# Reading the interface between a minibinder and mycothiol acetyltransferase

The starting design is a 67-residue, three-helix minibinder that lies mainly across surface loops of its target, mycothiol acetyltransferase from Janthinobacterium.

Starting design: MKLETKEQREKAKEFAIKAIKATLEGKITAEQMAEWLELQKEMKKSSEKRIFENELRDELTDKVLKN

Target: MPAITVRPLTPDDASAYRALRLAGITELPAAFCTTHAAESGLPLAQIAGRLRATSYQIIFGAFDKEQLIGIAGLRREPIAVVHDKASLWSVYVASQARGRGAGRQLVQAAIAHACSVPELARVRLAVVQDNHAALTLYLACGFTLEDSPASDGMLQMQLLLPRPARASAESNVFMKINTLQIPAK

Predicted starting complex, target first:
């Protein structure tokens, strides 16, 4: 079978992204924290703006040849002393494309990107407690459940990121932008 | 910070925009950081508040977090 490829999306992917995201909202509305009406009402240009990679957000796509079959977003907390956290959000694989490892590849790409940001210490996510396939996927990727009770049917999970050898206690408050490479492993 | 009324939600959006601009300028205060953390907790309390969170993050991306 052809290999699934994963890359960051760009504004040129906006139409395909919107179509797949709307399919995900229809299938799993609680997981996306929005409505089909609200999302379908957004101008395409605003969707394209969401796809522009910045220091605060990046969205990955999984492709079967040229067809977009899965998405995963990573967004960084922009405020203050909590720069060390990012959230995985909007993870979805088209139903006909499941069972081929696309979800794992998407999550692993997001984790690899998070590791390339030296200030990040963890990635967090919320998952619907009854979504056993997603929970199994996240556990297999190294996420663990947080010590908080489920809230509104959502479980919180986190992944602690490997840190480069450097001064650690002071960096979370007095950090500056850093261009360190992801460790080769 | 409460998010029960339209007025409260609009005030939360105004606060968030101001706090992020302060962060980008290196001027964020301890009080603003604490209030942001409380807002994050409040946004997780129900499905409707999580929808507000998604809307807020889109607005911040569109208006403030461009680079």
């Amino acid at each position: 079978m052809p290999a699934i490829t994963v890359r960051p999306l760009t504004p040129d992917d906006a139409s395909a992204y919107r179509a797949l995201r709307l399919a995900g909202i229809t299938e799993l509305p609680a997981a996306f924290c929005t409505t089909h009406a609200a999302e379908s009402g957004l101008p395409l240009a605003q969707i394209a703006g969401r796809l522009r990679a910045t220091s605060y957000q990046i969205i990955f796509g999984a492709f079967d040849k040229e067809q977009l079959i899965g998405i995963a977003g990573l967004r960084r907390e922009p405020i203050a002393v909590v720069h060390d956290k990012a959230s995985l959000w909007s993870v979805y694989v088209a139903s006909q494309a499941r069972g081929r490892g696309a979800g794992r590849q998407l999550v692993q790409a997001a984790i690899a990107h998070a590791c390339s940001v030296p200030e990040l210490a963890r990635v967090r996510l919320a998952v619907v407690q009854d979504n056993h396939a997603a929970l199994t996927l996240y556990l297999a990727c190294g996420f663990t459940l947080e010590d908080s009770p489920a809230s509104d049917g959502m479980l919180q999970m986190q992944l602690l990121l490997p840190r480069p050898a450097r001064a650690s206690a002071e960096s979370n408050v007095f950090m500056k932008i850093n261009t360190l490479q992801i460790p080769a492993k | 910070m409460k998010l029960e009324t339209k007025e409260q939600r609009e005030k939360a959006k105004e606060f968030a925009i101001k706090a992020i601009k302060a962060t980008l300028e290196g001027k964020i205060t301890a009080e603003q950081m604490a209030e942001w953390l409380e807002l994050q907790k409040e946004m997780k309390k129900s499905s409707e508040k999580r929808i507000f969170e998604n809307e807020l993050r889109d607005e911040l991306t569109d208006k403030v977090l461009k680079n």

Binder helices 1 and 2 gather around a hydrophobic target loop containing Pro78, Ile79 and Val81. Helix 3 runs past target Asp152, Cys33, Arg75 and Arg50, and the tail reaches target Ser55. All structures and binding effects here, however believable, are computed rather than measured.

Each variant mutates the parent sequence, meaning the best binder so far.

## N54Y and T61S

Problem: Binder Asn54 grazes target Cys33 and its surroundings, and binder Thr61 grazes target Gln57. What do N54Y and T61S do in helix 3?

Solution: Predicted binding is much weaker. No reliable pose emerges, so neither mutation can be singled out.

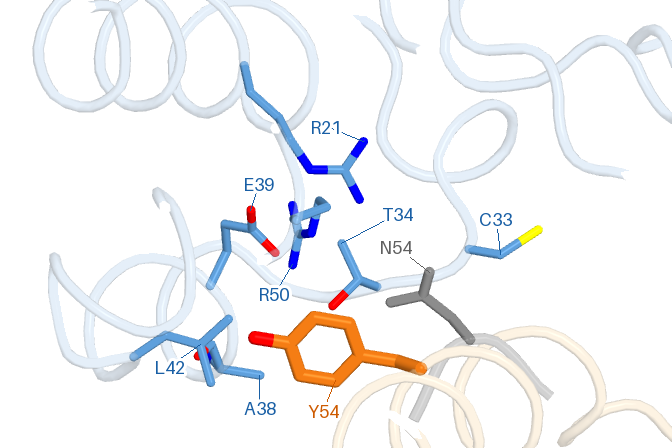
N54Y is overlaid on the parent pose near target Cys33 and Thr34, with the old side chain gray, the new one orange and target residues blue. Throughout, dashed lines are the polar contacts of just the one model drawn; the text follows the consensus of the predictions, so the two can differ.

## N67D

Problem: The binder's terminal Asn67 hydrogen-bonds through its backbone to target Ser55. Does N67D matter?

Solution: It is predicted to be advantageous and joins the parent sequence. Asp67 rests against target Thr54 and bonds to both the backbone and side chain of Ser55, whose donors probably suit a carboxylate.

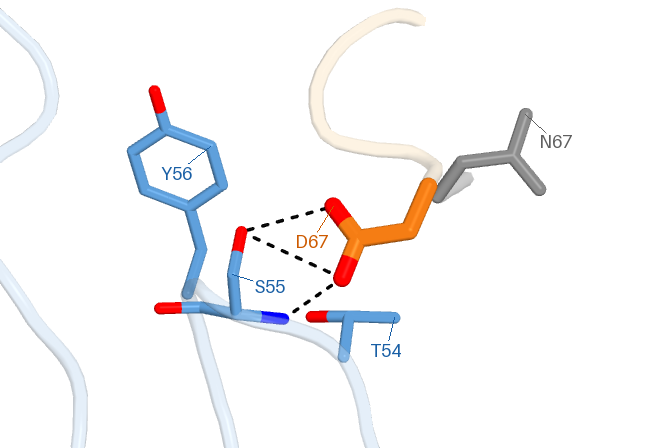
N67D is shown beside target Thr54, Ser55 and Tyr56.

## I28T and D58N

Problem: Binder loop residue Ile28 brushes target Ile79 and Ala80, while Asp58 in helix 3 forms a salt bridge with target Arg50. How do I28T and D58N fare?

Solution: Predicted binding is stronger, and both are kept. Thr28 makes no lasting contact, but Asn58 lies against target Arg50 and hydrogen-bonds to target Arg75. Binder Asp62 now engages target Arg50 and Gln46, and binder Leu24 meets target Tyr56. A similarly sized amide may relieve repulsion from target Glu39 while Asp62 takes over the salt bridge.

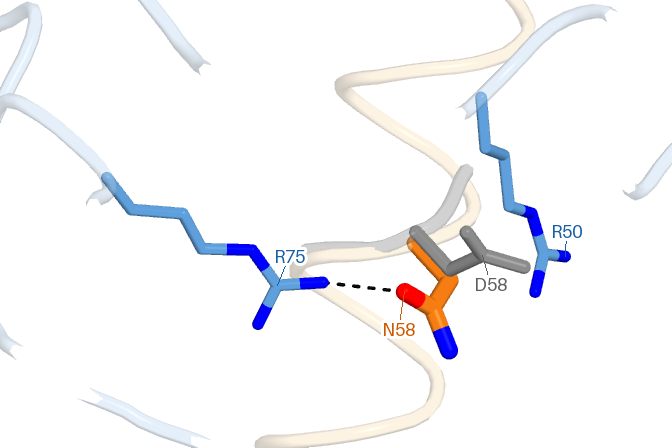
D58N appears with target Arg50 and Arg75.

## K45L and N54I

Problem: Lys45 in binder helix 2 skims target Ser151, and binder Asn54 now hydrogen-bonds to the backbone of target Cys33. What follows from K45L and N54I?

Solution: The variant is far inferior by the score and cannot be placed confidently. Isoleucine's branched shape may fit poorly, though K45L could also be responsible.

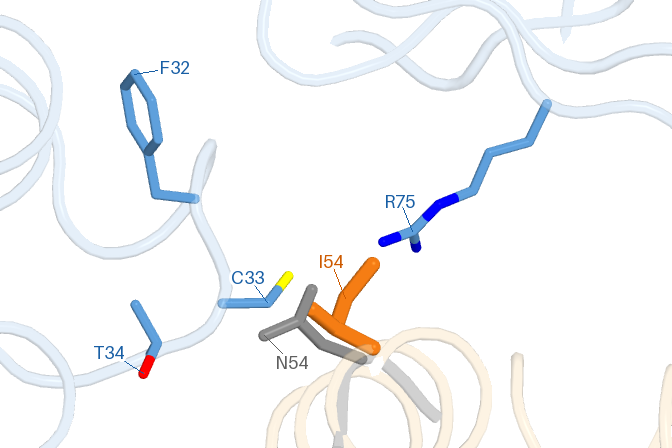
N54I is shown near target Phe32, Cys33 and Thr34.

## N58I and D67E

Problem: Binder Asn58 contacts target Arg50 and Arg75, and binder Asp67 bonds to target Ser55. What happens with N58I and D67E?

Solution: They are predicted to destabilize the complex greatly, leaving its geometry uncertain. A hydrophobe beside two arginines may be unfavorable, or the longer acid may overshoot the serine.

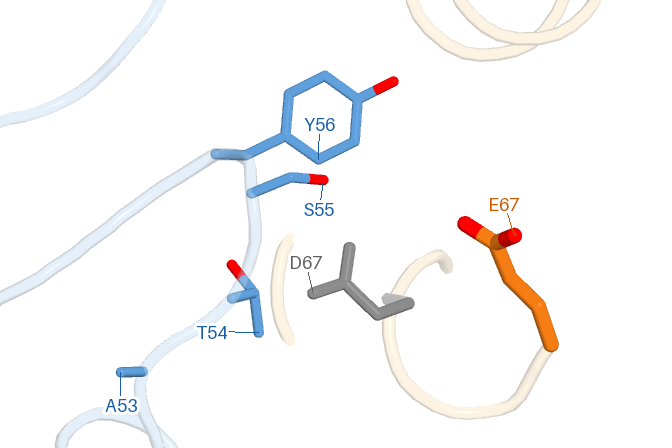
D67E is overlaid on the parent pose beside target Thr54 and Ser55.

## Q40K

Problem: Gln40 in binder helix 2 hydrogen-bonds to target Glu77. How does Q40K, which adds a positive charge, compare?

Solution: Predicted binding is far weaker, with no dependable pose. Despite the complementary charge, lysine may be unable to reproduce the amide's bonding geometry.

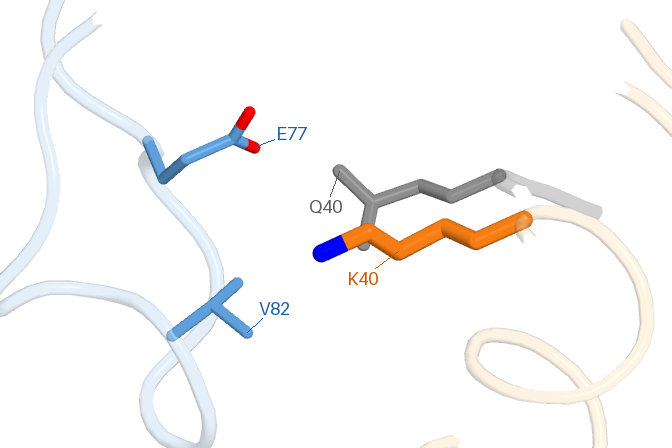
Q40K is overlaid on the parent pose near target Glu77 and Val82.

## M33L and D62Y

Problem: Met33 in binder helix 2 touches target Val81, while binder Asp62 pairs with target Gln46 and Arg50. What is the effect of M33L and D62Y?

Solution: The pair is predicted to be severely damaging. Leu33 still reaches target Val81, but Tyr62 rests on target Gln46 and Gly49 without the hydrogen bond or salt bridge. Binder Leu37, Gln40 and Asn58 also lose contacts. Removing the acid is a plausible cause.

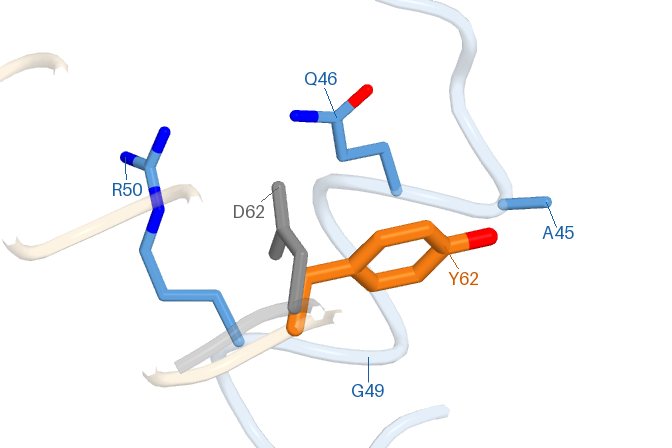
D62Y appears with target Gln46, Gly49 and Arg50.

## M33E and K44E

Problem: Binder Met33 sits against target Val81, and the backbone of binder Lys44 bonds to target Ser151. How does helix 2 respond to M33E and K44E?

Solution: Predicted binding is much weaker, and the pose is unresolved. Charge beside the valine may be costly, as may an acid near target Asp152.

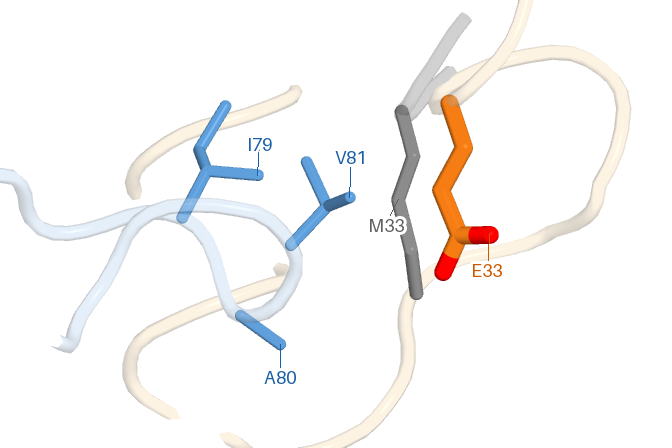
M33E is overlaid on the parent pose by target Ile79, Ala80 and Val81.

## N58H

Problem: Binder Asn58 touches target Arg50 and hydrogen-bonds to target Arg75. What does N58H, another polar choice, do?

Solution: It is far inferior by the score. His58 bonds to target Arg50 instead of Arg75, and contacts appear elsewhere. These do not explain the penalty, although the ring may be too bulky.

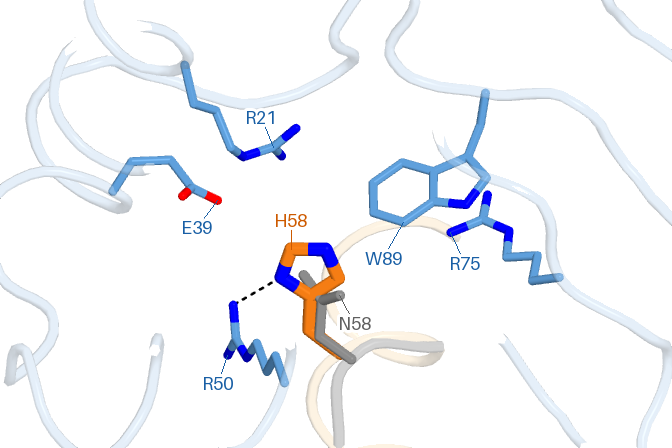
N58H is shown among target Glu39, Arg50 and Arg75.

## L24S and D62T

Problem: Leu24 in binder helix 1 leans on target Tyr56, and binder Asp62 engages target Gln46 and Arg50. Where do L24S and D62T lead?

Solution: They are predicted to destabilize the complex severely, and no trustworthy pose remains. Serine probably gives up hydrophobic packing, and threonine cannot form the salt bridge.

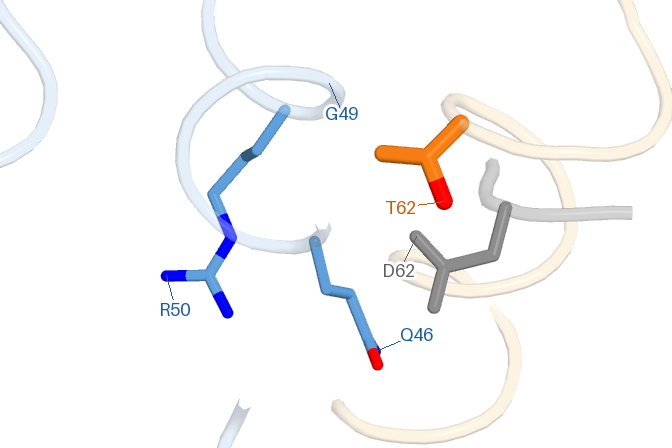
D62T appears beside target Gln46 and Arg50.

## M33N and A34K

Problem: Binder Met33 contacts target Val81, whereas binder Ala34 has no consistent partner. Do M33N and A34K shift the balance?

Solution: They are predicted to be tolerated, and the parent sequence stays. Asn33 still meets the valine, suggesting that this position need not be hydrophobic.

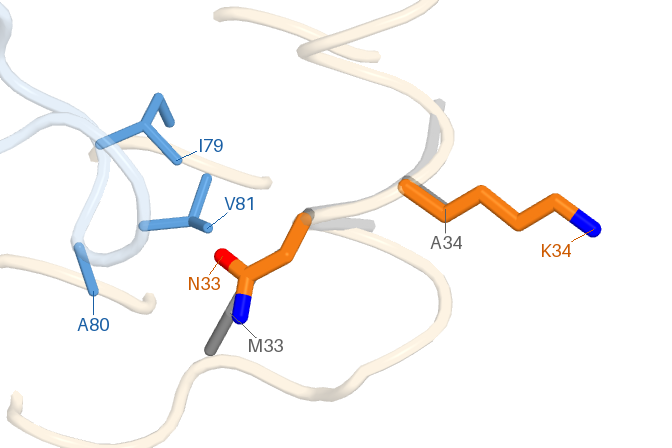
M33N and A34K are shown with target Ile79, Ala80 and Val81.

## I51L and L65F

Problem: Ile51 in binder helix 3 touches target Cys33, and Leu65 in the tail nestles against target Tyr56 and Pro78. How do the hydrophobic swaps I51L and L65F perform?

Solution: Predicted binding is much weaker, without a convincing pose. Side-chain shape probably matters at one or both sites.

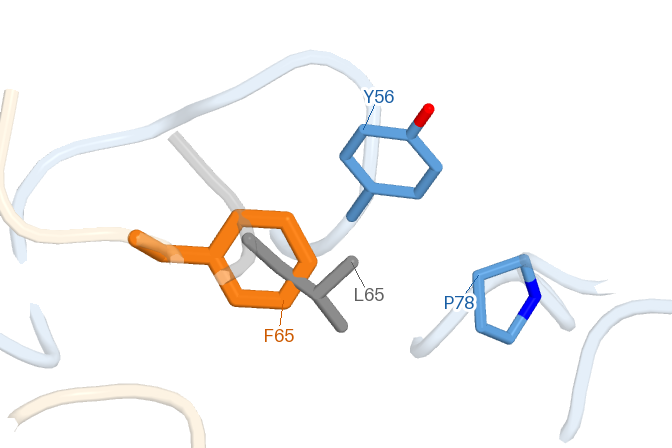
L65F is overlaid on the parent pose near target Tyr56 and Pro78.

## I20L and W36L

Problem: Ile20 in binder helix 1 contacts target Pro78 and Ile79, and Trp36 in helix 2 also meets Ile79. What comes of I20L and W36L?

Solution: The variant is inferior by the score. Leu36 retains target Ile79, but binder Leu20 and Thr23 lose it. Leucine may cover this loop less fully than tryptophan's broad ring.

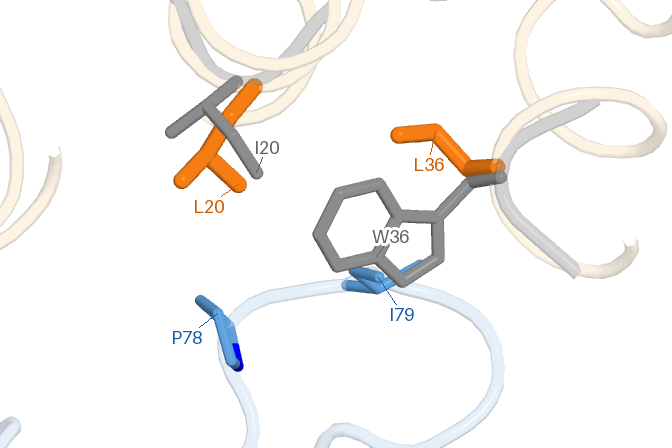
W36L and I20L appear by target Pro78 and Ile79, with the parent overlaid on the new pose.

## K44Q and N54F

Problem: Binder Lys44 bonds to target Ser151, and binder Asn54 to target Cys33. What do K44Q and N54F change?

Solution: Predicted binding is about the same, and neither is kept. Gln44 preserves the backbone bond, while Phe54 lies against target Cys33, Thr34 and Trp89, perhaps trading a hydrogen bond for packing. Ring size alone therefore seems unlikely to explain the N54Y and T61S result.

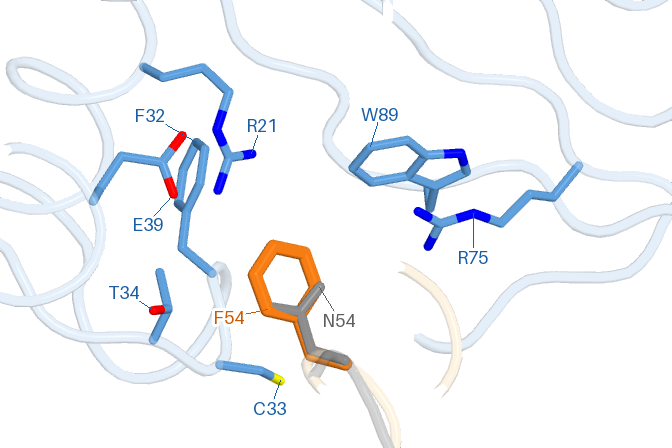
N54F is shown with target Cys33, Thr34 and Trp89.

## I20A and R57Y

Problem: Binder Ile20 touches target Pro78 and Ile79. Arg57 in helix 3 forms a salt bridge with target Glu77, close to target Arg75. How do I20A and R57Y compare with the parent sequence?

Solution: They are level by the score and are not carried forward. Ala20 hardly reaches the loop, but binder Ala19, Thr23 and Thr28 gain contacts there. Tyr57 hydrogen-bonds to target Glu77 and touches Arg75 and Pro78, plausibly compensating for the salt bridge.

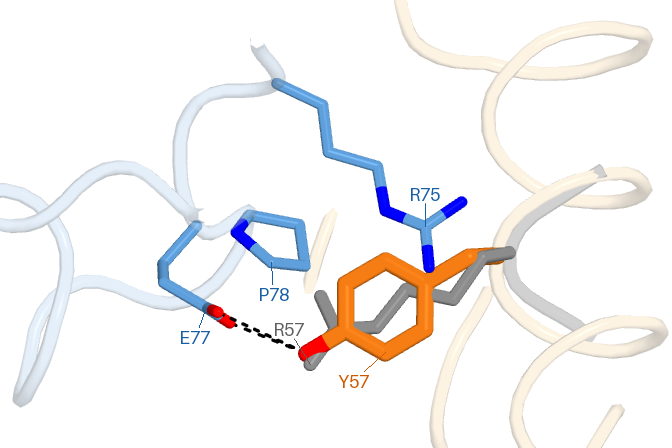
R57Y appears beside target Arg75, Glu77 and Pro78.

## I20A and S47P

Problem: Binder Ile20 rests on target Pro78 and Ile79, and Ser47, at the start of helix 3, bonds through its backbone to target Asp152. What if I20A accompanies S47P?

Solution: The pair is predicted to stabilize the complex and enters the parent sequence. Pro47 sits against target Asp152, binder Ala19 meets target Ile79, and binder Thr23 gains target Ala80 and His83. The small Ala20 may let helix 1 settle differently, while proline may stiffen the start of helix 3. Binder Asn58 loses its bond to target Arg75, which thus seems dispensable.

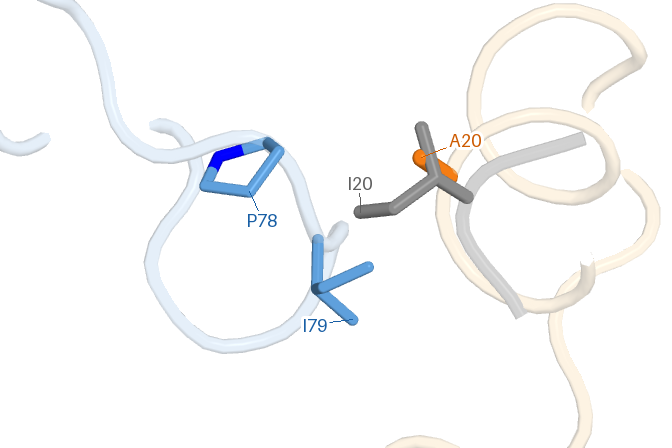
I20A is shown next to target Pro78 and Ile79.

## T28I

Problem: Binder Thr28 now touches target Ala80. What does the reversal T28I do?

Solution: Predicted binding is essentially unchanged, so Thr28 stays. Ile28 only skims target Ile79 and Ala80. This indifference suggests that D58N drove the earlier paired gain, though the background has since changed.

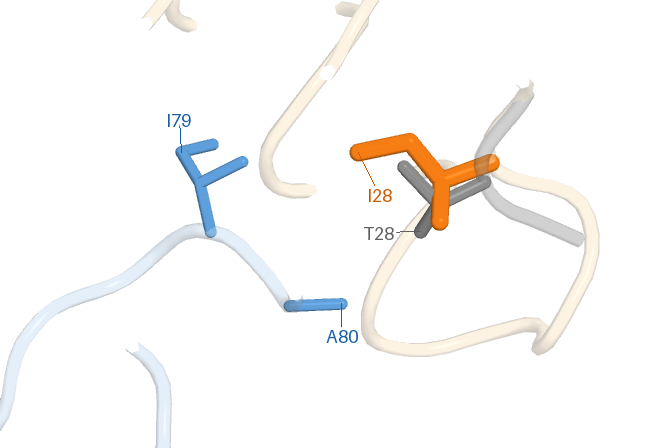
T28I appears near target Ile79 and Ala80.

## S46R and R50N

Problem: Binder loop residue Ser46 brushes target Asp152. Binder Arg50 forms a salt bridge with that aspartate and lies along target Cys33 and Met154. How do S46R and R50N fare?

Solution: They are predicted to be damaging. Asn50 keeps only target Cys33, and Arg46 scarcely reaches the aspartate, so the relocated charge apparently cannot replace the lost contacts.

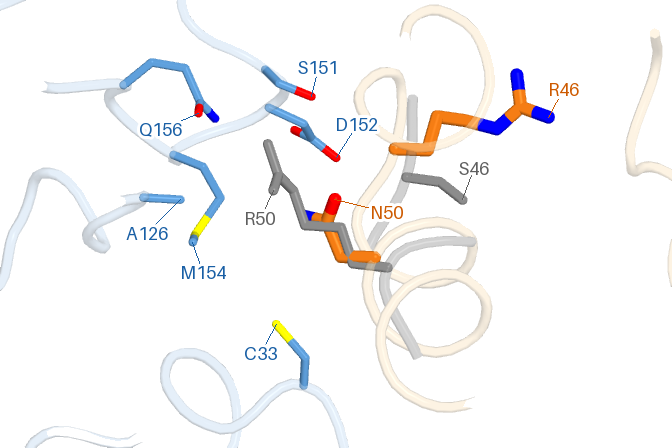
R50N and S46R are shown with target Cys33, Asp152 and Met154.

## What this target wants from a binder

The best design carries I20A, I28T, S47P, D58N and N67D, and its predicted binding is much stronger than that of the start.

Final design: MKLETKEQREKAKEFAIKAAKATLEGKTTAEQMAEWLELQKEMKKSPEKRIFENELRNELTDKVLKD

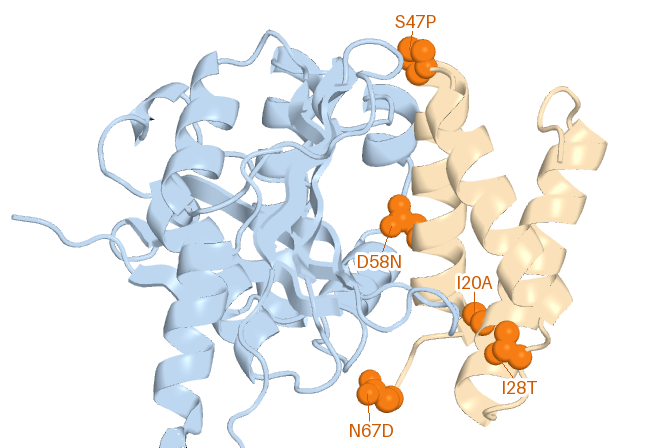
The final complex shows the target in pale blue, the binder in pale orange and side chains that differ from the start as orange spheres.

The predictions favor close packing around target Pro78 to Val81, supplied by binder Ala19, Thr23, Trp36, Leu37 and Leu60, with Leu24 and Leu65 against target Tyr56. They also favor a small residue at binder position 20 combined with proline at 47.

Along helix 3 and the tail, the preferred binder has Arg50 reaching target Asp152, Ile51 against target Cys33, a compact amide at 58, and aspartates at 62 and 67 for target Arg50 and Ser55 respectively. Binder positions 28, 33, 44, 54 and 57 accept certain alternatives without predicted gain.

The clearest mutations to avoid are Q40K and N58H, each highly unfavorable alone. Evidence from pairs, which is less certain, argues against replacing binder Arg50 or Asp62, shrinking Trp36, reshaping Ile51 and Leu65, or placing acids at 33 and 44.